Q: What is the target?

A: Methionine--tRNA ligase, the enzyme that attaches methionine to its tRNA, or possibly one domain of it.

Q: The target sequence is MTGARAGRRDNGDRRRNHDQDPRSPDVITIDDVARLDLRVGTVRSARHHPDADRLLVLEVDLGEGEPRQLVAGIKTWYTPEGLVGRQVVVVANLQPATLRGVESRGMLLAVEDASGVCVLAPERPVAPGSKVR

The starting binder, a helical minibinder of 80 residues, is SNSSAAINQFLFRLWIGSNAGDDPELKKEAEEQLRKLLREGKISKKQAKAYIKRYKEEGTKQAESIAAIFEAVLKEAESQ

The two are predicted to dock like this:
């Protein structure tokens, strides 16, 4: 089982309410994958979060005319300067959240292993906003 | 439902914050947010226990950080 947990929702439609059952990850369908809007974005600017020591604030170009603001907890492994121009993979249809007064309108994807956190990126440069398939 | 939406936003905030490692201000804020969700009935103690089990089974540092927040708040709530 790889990637983000979408969950079976137990054929979704059988439960009495729509609360998620936080059991182990279930097998998903291709339609579940299709519900994710995963895109490649180019980091146009990055800065330290003004009120949170471990967070960075990114402006990510997803081909939408204006960069999209994201908040990411990757400061231990990345500097703002080192992120500019880098491409990342973004969950673009995630419900927004606000952390210490700064809104995040998506989530970059990363891997953590024994060496630390590594952002996901396309193997070669692609157009900003390219959809992951 | 309102309960699903509130929990999902909370989990998203936690996911972002737990990647930062051990930021005590973000952890304290997360604990207070979860206390509020429990008081308001938007998450039950049974659901909180299920999240703890799920995240501990995943076993990543991020998941363990999330589980610890649930554990701390649940322990506090059960002592009342």
């Amino acid at each position: 089982m790889t990637g983000a947990r979408a969950g079976r929702r137990d054929n979704g439609d059988r439960r009495r309410n729509h609360d998620q059952d936080p059991r182990s990850p279930d097998v998903i369908t291709i339609d579940d994958v299709a519900r994710l809007d995963l895109r490649v974005g180019t980091v146009r600017s990055a800065r330290h979060h003004p009120d949170a020591d471990r967070l960075l604030v990114l402006e990510v170009d997803l081909g939408e005319g204006e960069p999209r603001q994201l908040v990411a907890g990757i400061k231990t492994w990345y500097t703002p300067e080192g992120l500019v121009g880098r491409q990342v993979v973004v969950v673009a249809n995630l419900q927004p959240a606000t952390l210490r007064g700064v809104e995040s309108r998506g989530m970059l994807l990363a891997v953590e292993d024994a060496s630390g956190v590594c952002v996901l990126a396309p193997e070669r440069p692609v157009a900003p906003g390219s959809k992951v398939r | 439902s309102n309960s699903s939406a509130a929990i999902n936003q909370f989990l998203f905030r936690l996911w972002i914050g737990s990647n930062a490692g051990d930021d005590p201000e973000l952890k304290k804020e997360a604990e207070e947010q979860l206390r509020k969700l429990l008081r308001e009935g938007k998450i039950s103690k049974k659901q909180a226990k299920a999240y703890i089990k799920r995240y501990k089974e995943e076993g990543t540092k991020q998941a363990e950080s999330i589980a610890a927040i649930f554990e701390a708040v649940l322990k506090e709530a059960e002592s009342q």

What is the site like?

A: It combines strands and loops, including the target's V71–T76 and L94–R100 stretches. All structures and binding effects here are computed predictions, not measurements.

Q: The first candidate is S3R/I16V/G17V/Y51F, in binder helices 1 and 3. The start has no reliable docking, so no contacts to cite. Is this a predicted stronger binder, weaker binder, or no change?

A: A predicted weaker binder. It also lacks a reliable docking, so contacts cannot explain the decline. The start remains the running best.

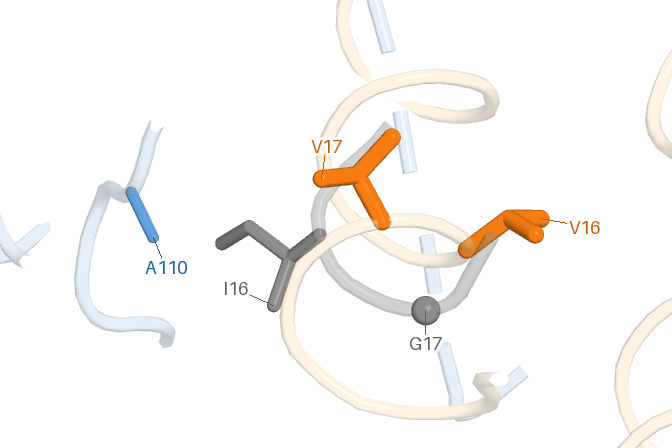
I16V/G17V near target A110, with the old binder overlaid on the new pose, old side chains in gray, new ones in orange and target residues in blue. Each close-up shows one of several predicted models, with close polar atoms joined by dashes; the discussion ignores those that don't recur across predictions.

Q: A5K/F12L/W15N/N19L changes four helix 1 residues, again without established contacts. Is it a predicted gain or loss for binding?

A: Seemingly a gain, and the new running best. A defined pose appears: binder L12 rests against target L94, Q95 and A97, and binder L19 against target G73 and I74. Binder N15 grazes target M107, while K5 finds no lasting partner. Shedding two bulky aromatics may let the helix settle, but no substitution is isolated.

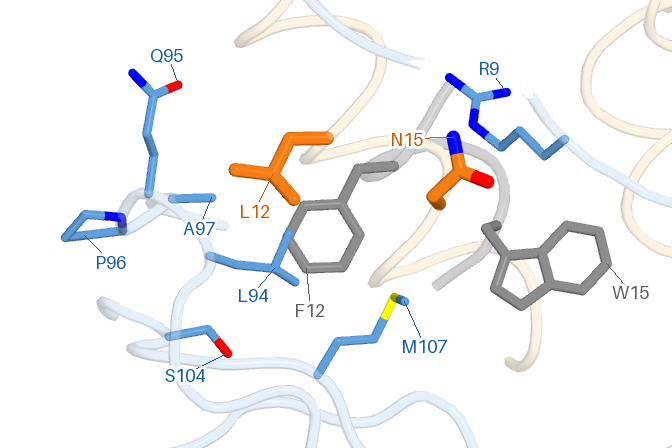
F12L/W15N beside target L94–A97, S104 and M107.

Q: Binder E25, in helix 2, brushes target R100, while E57, in helix 3, has no stable contact. If I introduce E25Y/E57M, does predicted binding go down?

A: Yes, it drops sharply, and the docking becomes unreliable. Losing a negative charge near an arginine may contribute, but such a faint contact hardly explains so large a fall.

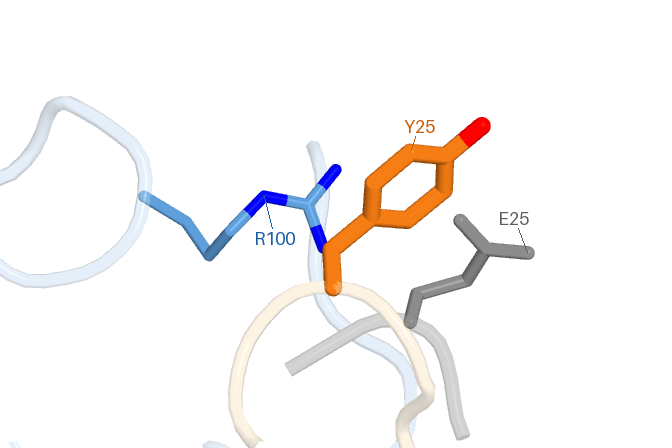
E25Y with target R100.

Q: Binder L12 lies against target L94, Q95 and A97, and binder G17 grazes target L99. Up, down or flat: what does L12H/G17A do to predicted binding?

A: Up, and both are kept. Binder H12 still meets target L94 and A97 and adds hydrogen bonds to the backbone of target Q95 and G106. Histidine plausibly suits this spot by combining a flat ring with polar nitrogens. Binder A17 has no lasting contact, though alanine may stabilise the helix. The pose shifts, bringing binder R13 against target L99 and binder A20 against target R54, which loses its salt bridge with binder D22.

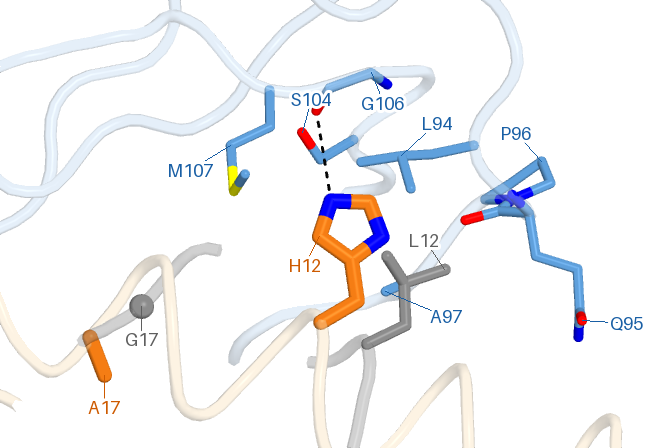
L12H/G17A with target L94–A97, S104, G106 and M107.

Q: In helix 1, binder Q9 hydrogen-bonds to the backbone of target P96. Binder A20 nestles against target R54, using its backbone to bond with that residue and target G73. Summarise the predicted consequence of Q9S/A20E.

A: Reduced binding is predicted. Binder S9 only skims target Q95–A97. Binder E20 reaches target K75 and T76 and hydrogen-bonds to both, but binder I16 loses target M107 and binder Q62 loses its bond to target E112. The longer glutamate may gain its bonds at the expense of the fit elsewhere.

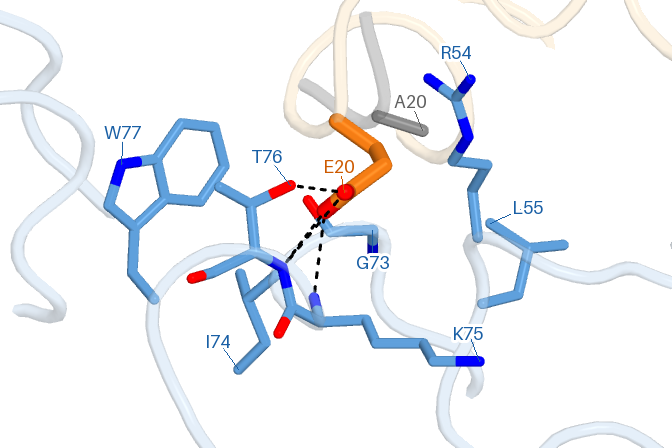
A20E with target R54, L55 and G73–W77.

Q: Binder I16 sits among target V71, A72, L99 and M107, and binder L19 against target G73 and V117. The binder's own R54 grazes target P22, and its Q62, in helix 4, hydrogen-bonds to target E112. Does I16F/L19S/R54H/Q62N improve or worsen predicted binding?

A: It worsens it greatly, leaving no trustworthy pose. Phenylalanine may overfill the nonpolar patch and serine gives up hydrophobic surface, but blame cannot be divided among the four.

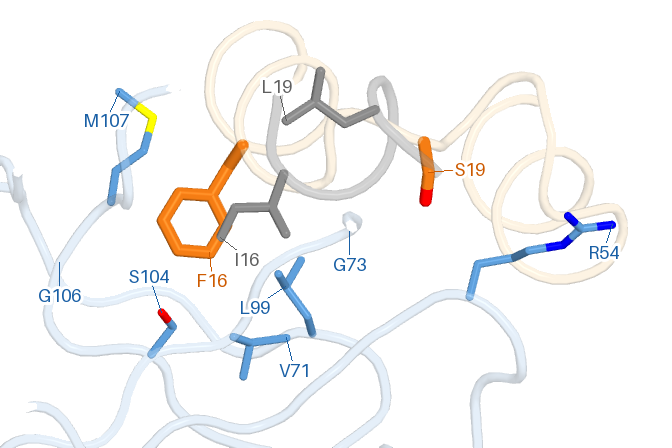
I16F/L19S with target R54, V71, G73, L99 and M107.

Q: Binder E25 brushes target R100, and binder Q62 leans on and hydrogen-bonds to target E112. Where does E25D/Q62S fall: predicted stronger, weaker or unchanged?

A: Stronger by prediction, so it becomes the running best. Binder D25 bonds through its backbone to target R100, and binder S62 bonds to target E112 through both backbone and hydroxyl. Shorter side chains may allow a closer approach. Binder A50 gains contact with target P22, although binder K61 loses a salt bridge with target E112.

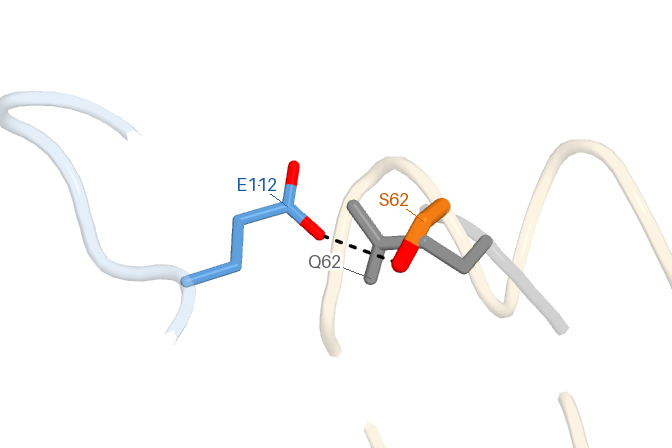
Q62S with target E112.

Q: Next is L19T/D25N/K46E/Q47R. Binder L19 now skims target G73, W77, A110, E112 and V117, and binder D25 has its bond to target R100. In helix 3, K46 has no stable partner and Q47 grazes target Q20 and P22. Is the prediction a gain or a loss?

A: Seemingly a loss. Binder T19 bonds to the backbone of target G73, but N25 merely brushes target R100, and E46 and R47 find no lasting contact. The pose shifts, parting binder D22 from target R54 and binder Y51 from target P22. The new bond apparently cannot repay those losses.

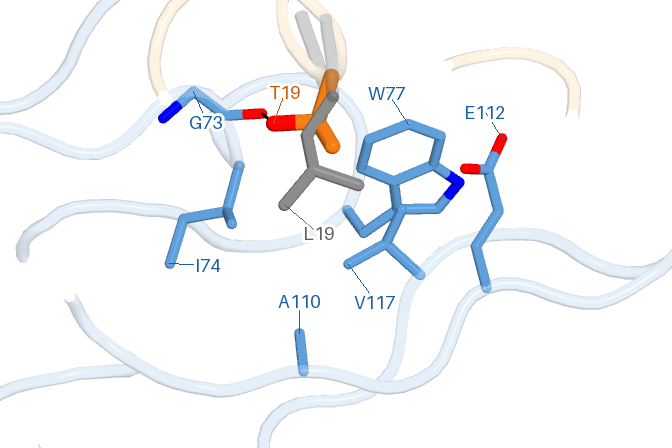
L19T with target G73, I74, W77, A110, E112 and V117.

Q: Binder K46 has no stable partner, and binder A50 rests on target P22. With K46Y/A50D, does predicted binding go down?

A: No, it holds about steady, and the running best stands. Neither new residue keeps a contact, and binder Y51 also leaves target P22. That suggests this proline contributes little.

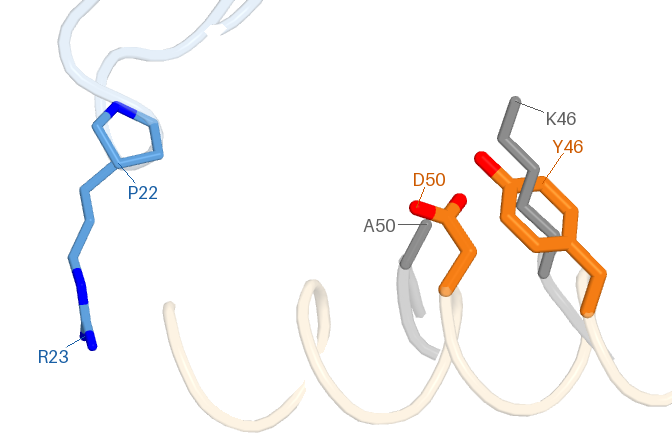
K46Y/A50D with target P22 and R23.

Q: Binder Q9 lies along target Q95 and bonds to the backbone of target P96, while binder L19 has its light contacts around target G73. Is predicted binding up, down or flat with Q9V/L19N?

A: Down. Binder V9 meets target A97, but its side chain cannot hydrogen-bond. Binder N19 contacts only target G73. Binder K5 loses target Q95 and binder I16 loses target M107, though binder K61 gains a backbone bond to target E112. Plausibly, position 9 needs a donor and position 19 a nonpolar group.

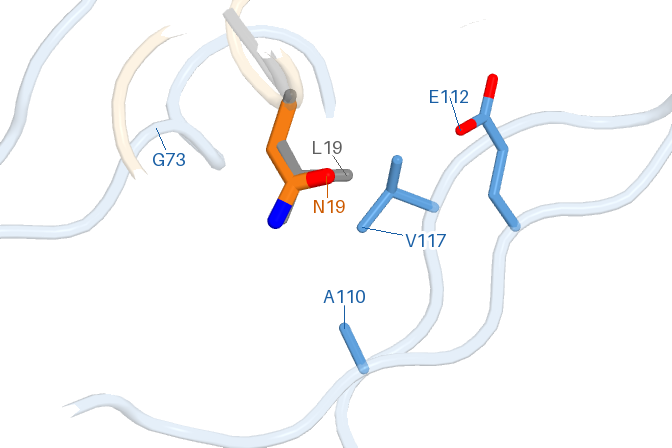
L19N with target G73, A110, E112 and V117.

Q: Binder R13, in helix 1, lies over target T98 and L99, and binder R54 grazes target P22. What is the expected consequence of R13I/R54V?

A: Essentially unaltered binding is expected, so neither is kept. Binder I13 covers the same residues plus target A97, suggesting that arginine serves here through its hydrocarbon stem. Binder V54, A50 and Y51 all end up away from target P22, at little apparent cost.

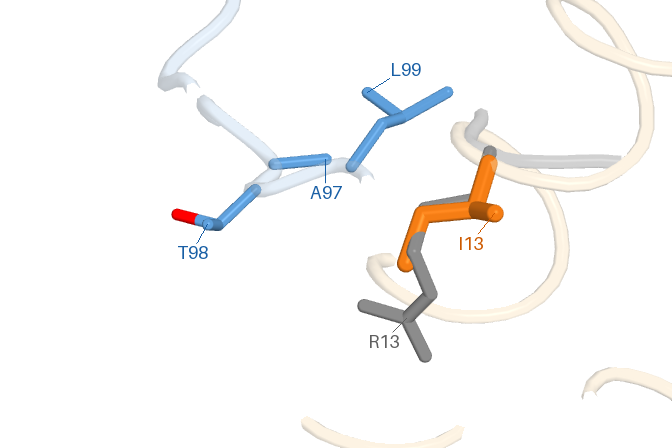
R13I with target A97, T98 and L99.

Q: Binder K5 rests against target Q95, and binder T60, in a loop, brushes target E112. Does K5N/T60Y improve or worsen modelled binding?

A: It worsens it. Binder N5 hydrogen-bonds to target Q95, and Y60 still only brushes target E112. Meanwhile binder Q9 loses its bond to target P96, binder I16 loses target M107, and binder Y51 loses target P22. The new bond may come with a poorer seating of helix 1.

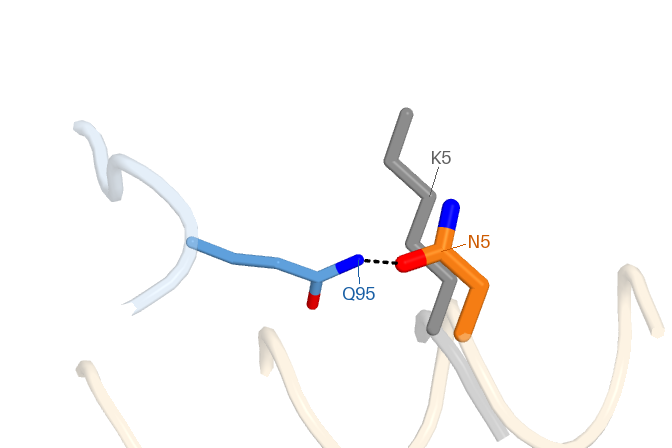
K5N with target Q95.

Q: Binder R13 covers target T98 and L99, binder D25 bonds to target R100, and binder Y51 touches target P22. Sort R13H/D25V/Y51F as predicted stronger, weaker or unchanged.

A: Predicted weaker. Binder H13 stays on target L99 and bonds to the backbone of target T98. Binder V25 rests against target R100 without bonding, while F51 and A50 leave target P22. Probably more costly are binder E29's lost salt bridge with target R100 and binder Q9's lost bond to target P96.

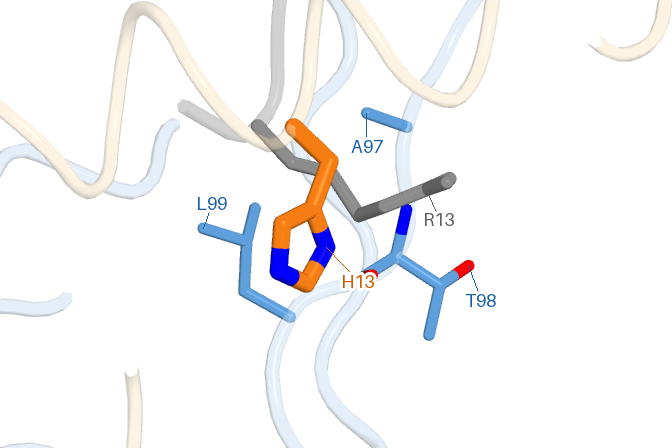
R13H with target A97, T98 and L99.

Q: Binder Q9 contacts target Q95 and bonds to target P96, binder R13 covers target T98 and L99, and binder E57 has no stable partner. Is Q9S/R13M/E57A a predicted gain or loss?

A: Seemingly a gain, and all three carry forward. Binder S9 retains the bond to target P96's backbone, binder N8 now meets target Q95, and binder M13 lays a flexible nonpolar chain on target L99. A57 stays clear. Binder D25's bond to target R100 and binder Y51's contact with target P22 both go. Since Q9S appears here too, the earlier Q9S/A20E decline more likely reflects A20E, though the backgrounds differ.

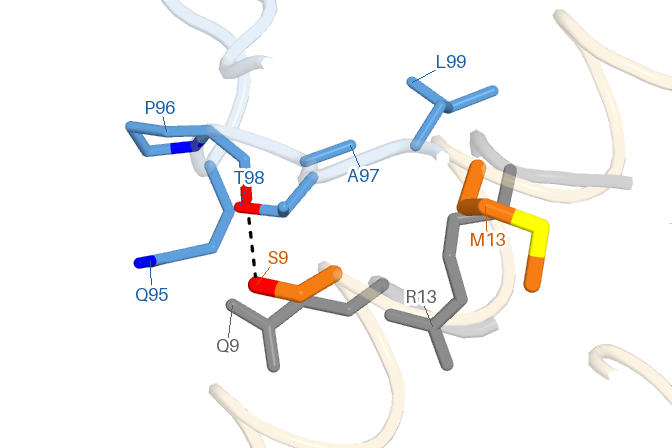
Q9S/R13M with target Q95–L99.

Q: In helix 3, binder K53 grazes target R23 and binder R54 grazes target P22. Does K53E/R54L lower predicted binding?

A: No, it stays about level, and neither is adopted. Binder E53 only brushes target R23 despite their opposite charges, and L54 has no lasting contact. Both positions seem too peripheral to matter much.

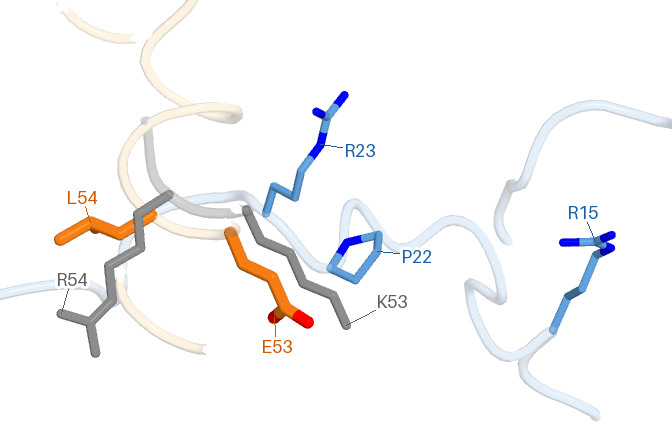
K53E/R54L with target R15, P22 and R23.

Q: Binder H12 fits among target L94, P96, A97, G106 and M107, bonding to the backbone of target Q95 and G106. Binder L26, in helix 2, lies against target L55 and R100. Does H12F/L26W send predicted binding up, down or leave it flat?

A: Far down. Binder F12 occupies the same niche but forms neither bond, and W26 only grazes target R100. Binder N8, S9 and I16 lose their contacts with target Q95, P96 and M107 respectively. Binder K5 and L19 gain contacts without compensating. The missing histidine bonds are a likely cause, though tryptophan's bulk may share the blame.

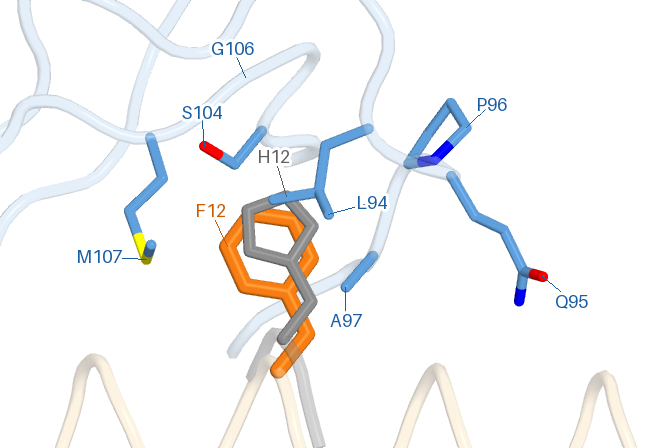
H12F with target L94–A97, S104, G106 and M107.

Q: Which design is best overall?

A: The Q9S/R13M/E57A candidate, which has a confidently modelled interface and far better predicted binding than the start. Its sequence is SNSSKAINSFLHMLNIASLAGDDPDLKKEAEEQLRKLLREGKISKKQAKAYIKRYKAEGTKSAESIAAIFEAVLKEAESQ

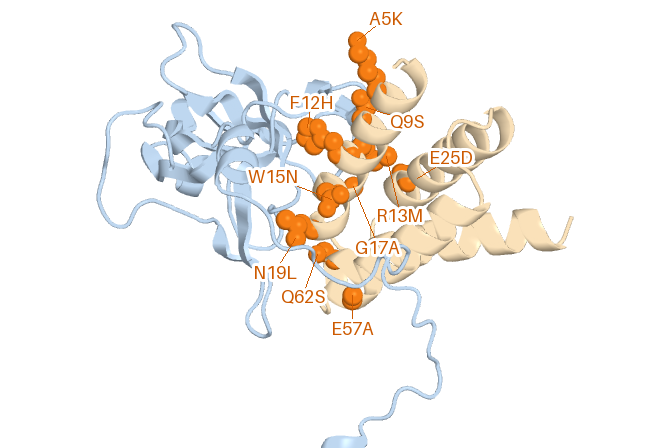
The final complex, with the target in pale blue, the binder in pale orange and side chains that differ from the start as orange spheres.

Q: What does this target want from a binder?

A: With the caveat that no substitution is tested alone, the predictions favor an interface led by helix 1. They favor histidine at binder position 12 and a donor such as serine at 9, both bonding to the target backbone. Nonpolar I16 and M13 cover the patch around target L99, with leucine retained at 19 and a small A20 beside target G73.

Around that core, binder D22 and D23 meet target R54, binder L26 and E29 engage target R100, and a short, polar S62 bonds to target E112. Helix 3 positions facing target P22 and R23 look tolerant.

The predictions disfavor large aromatics at binder positions 12, 16 and 26, polar residues at 19, loss of the acid at 25, and new hydrogen bonds that come at the cost of helix 1's existing contacts.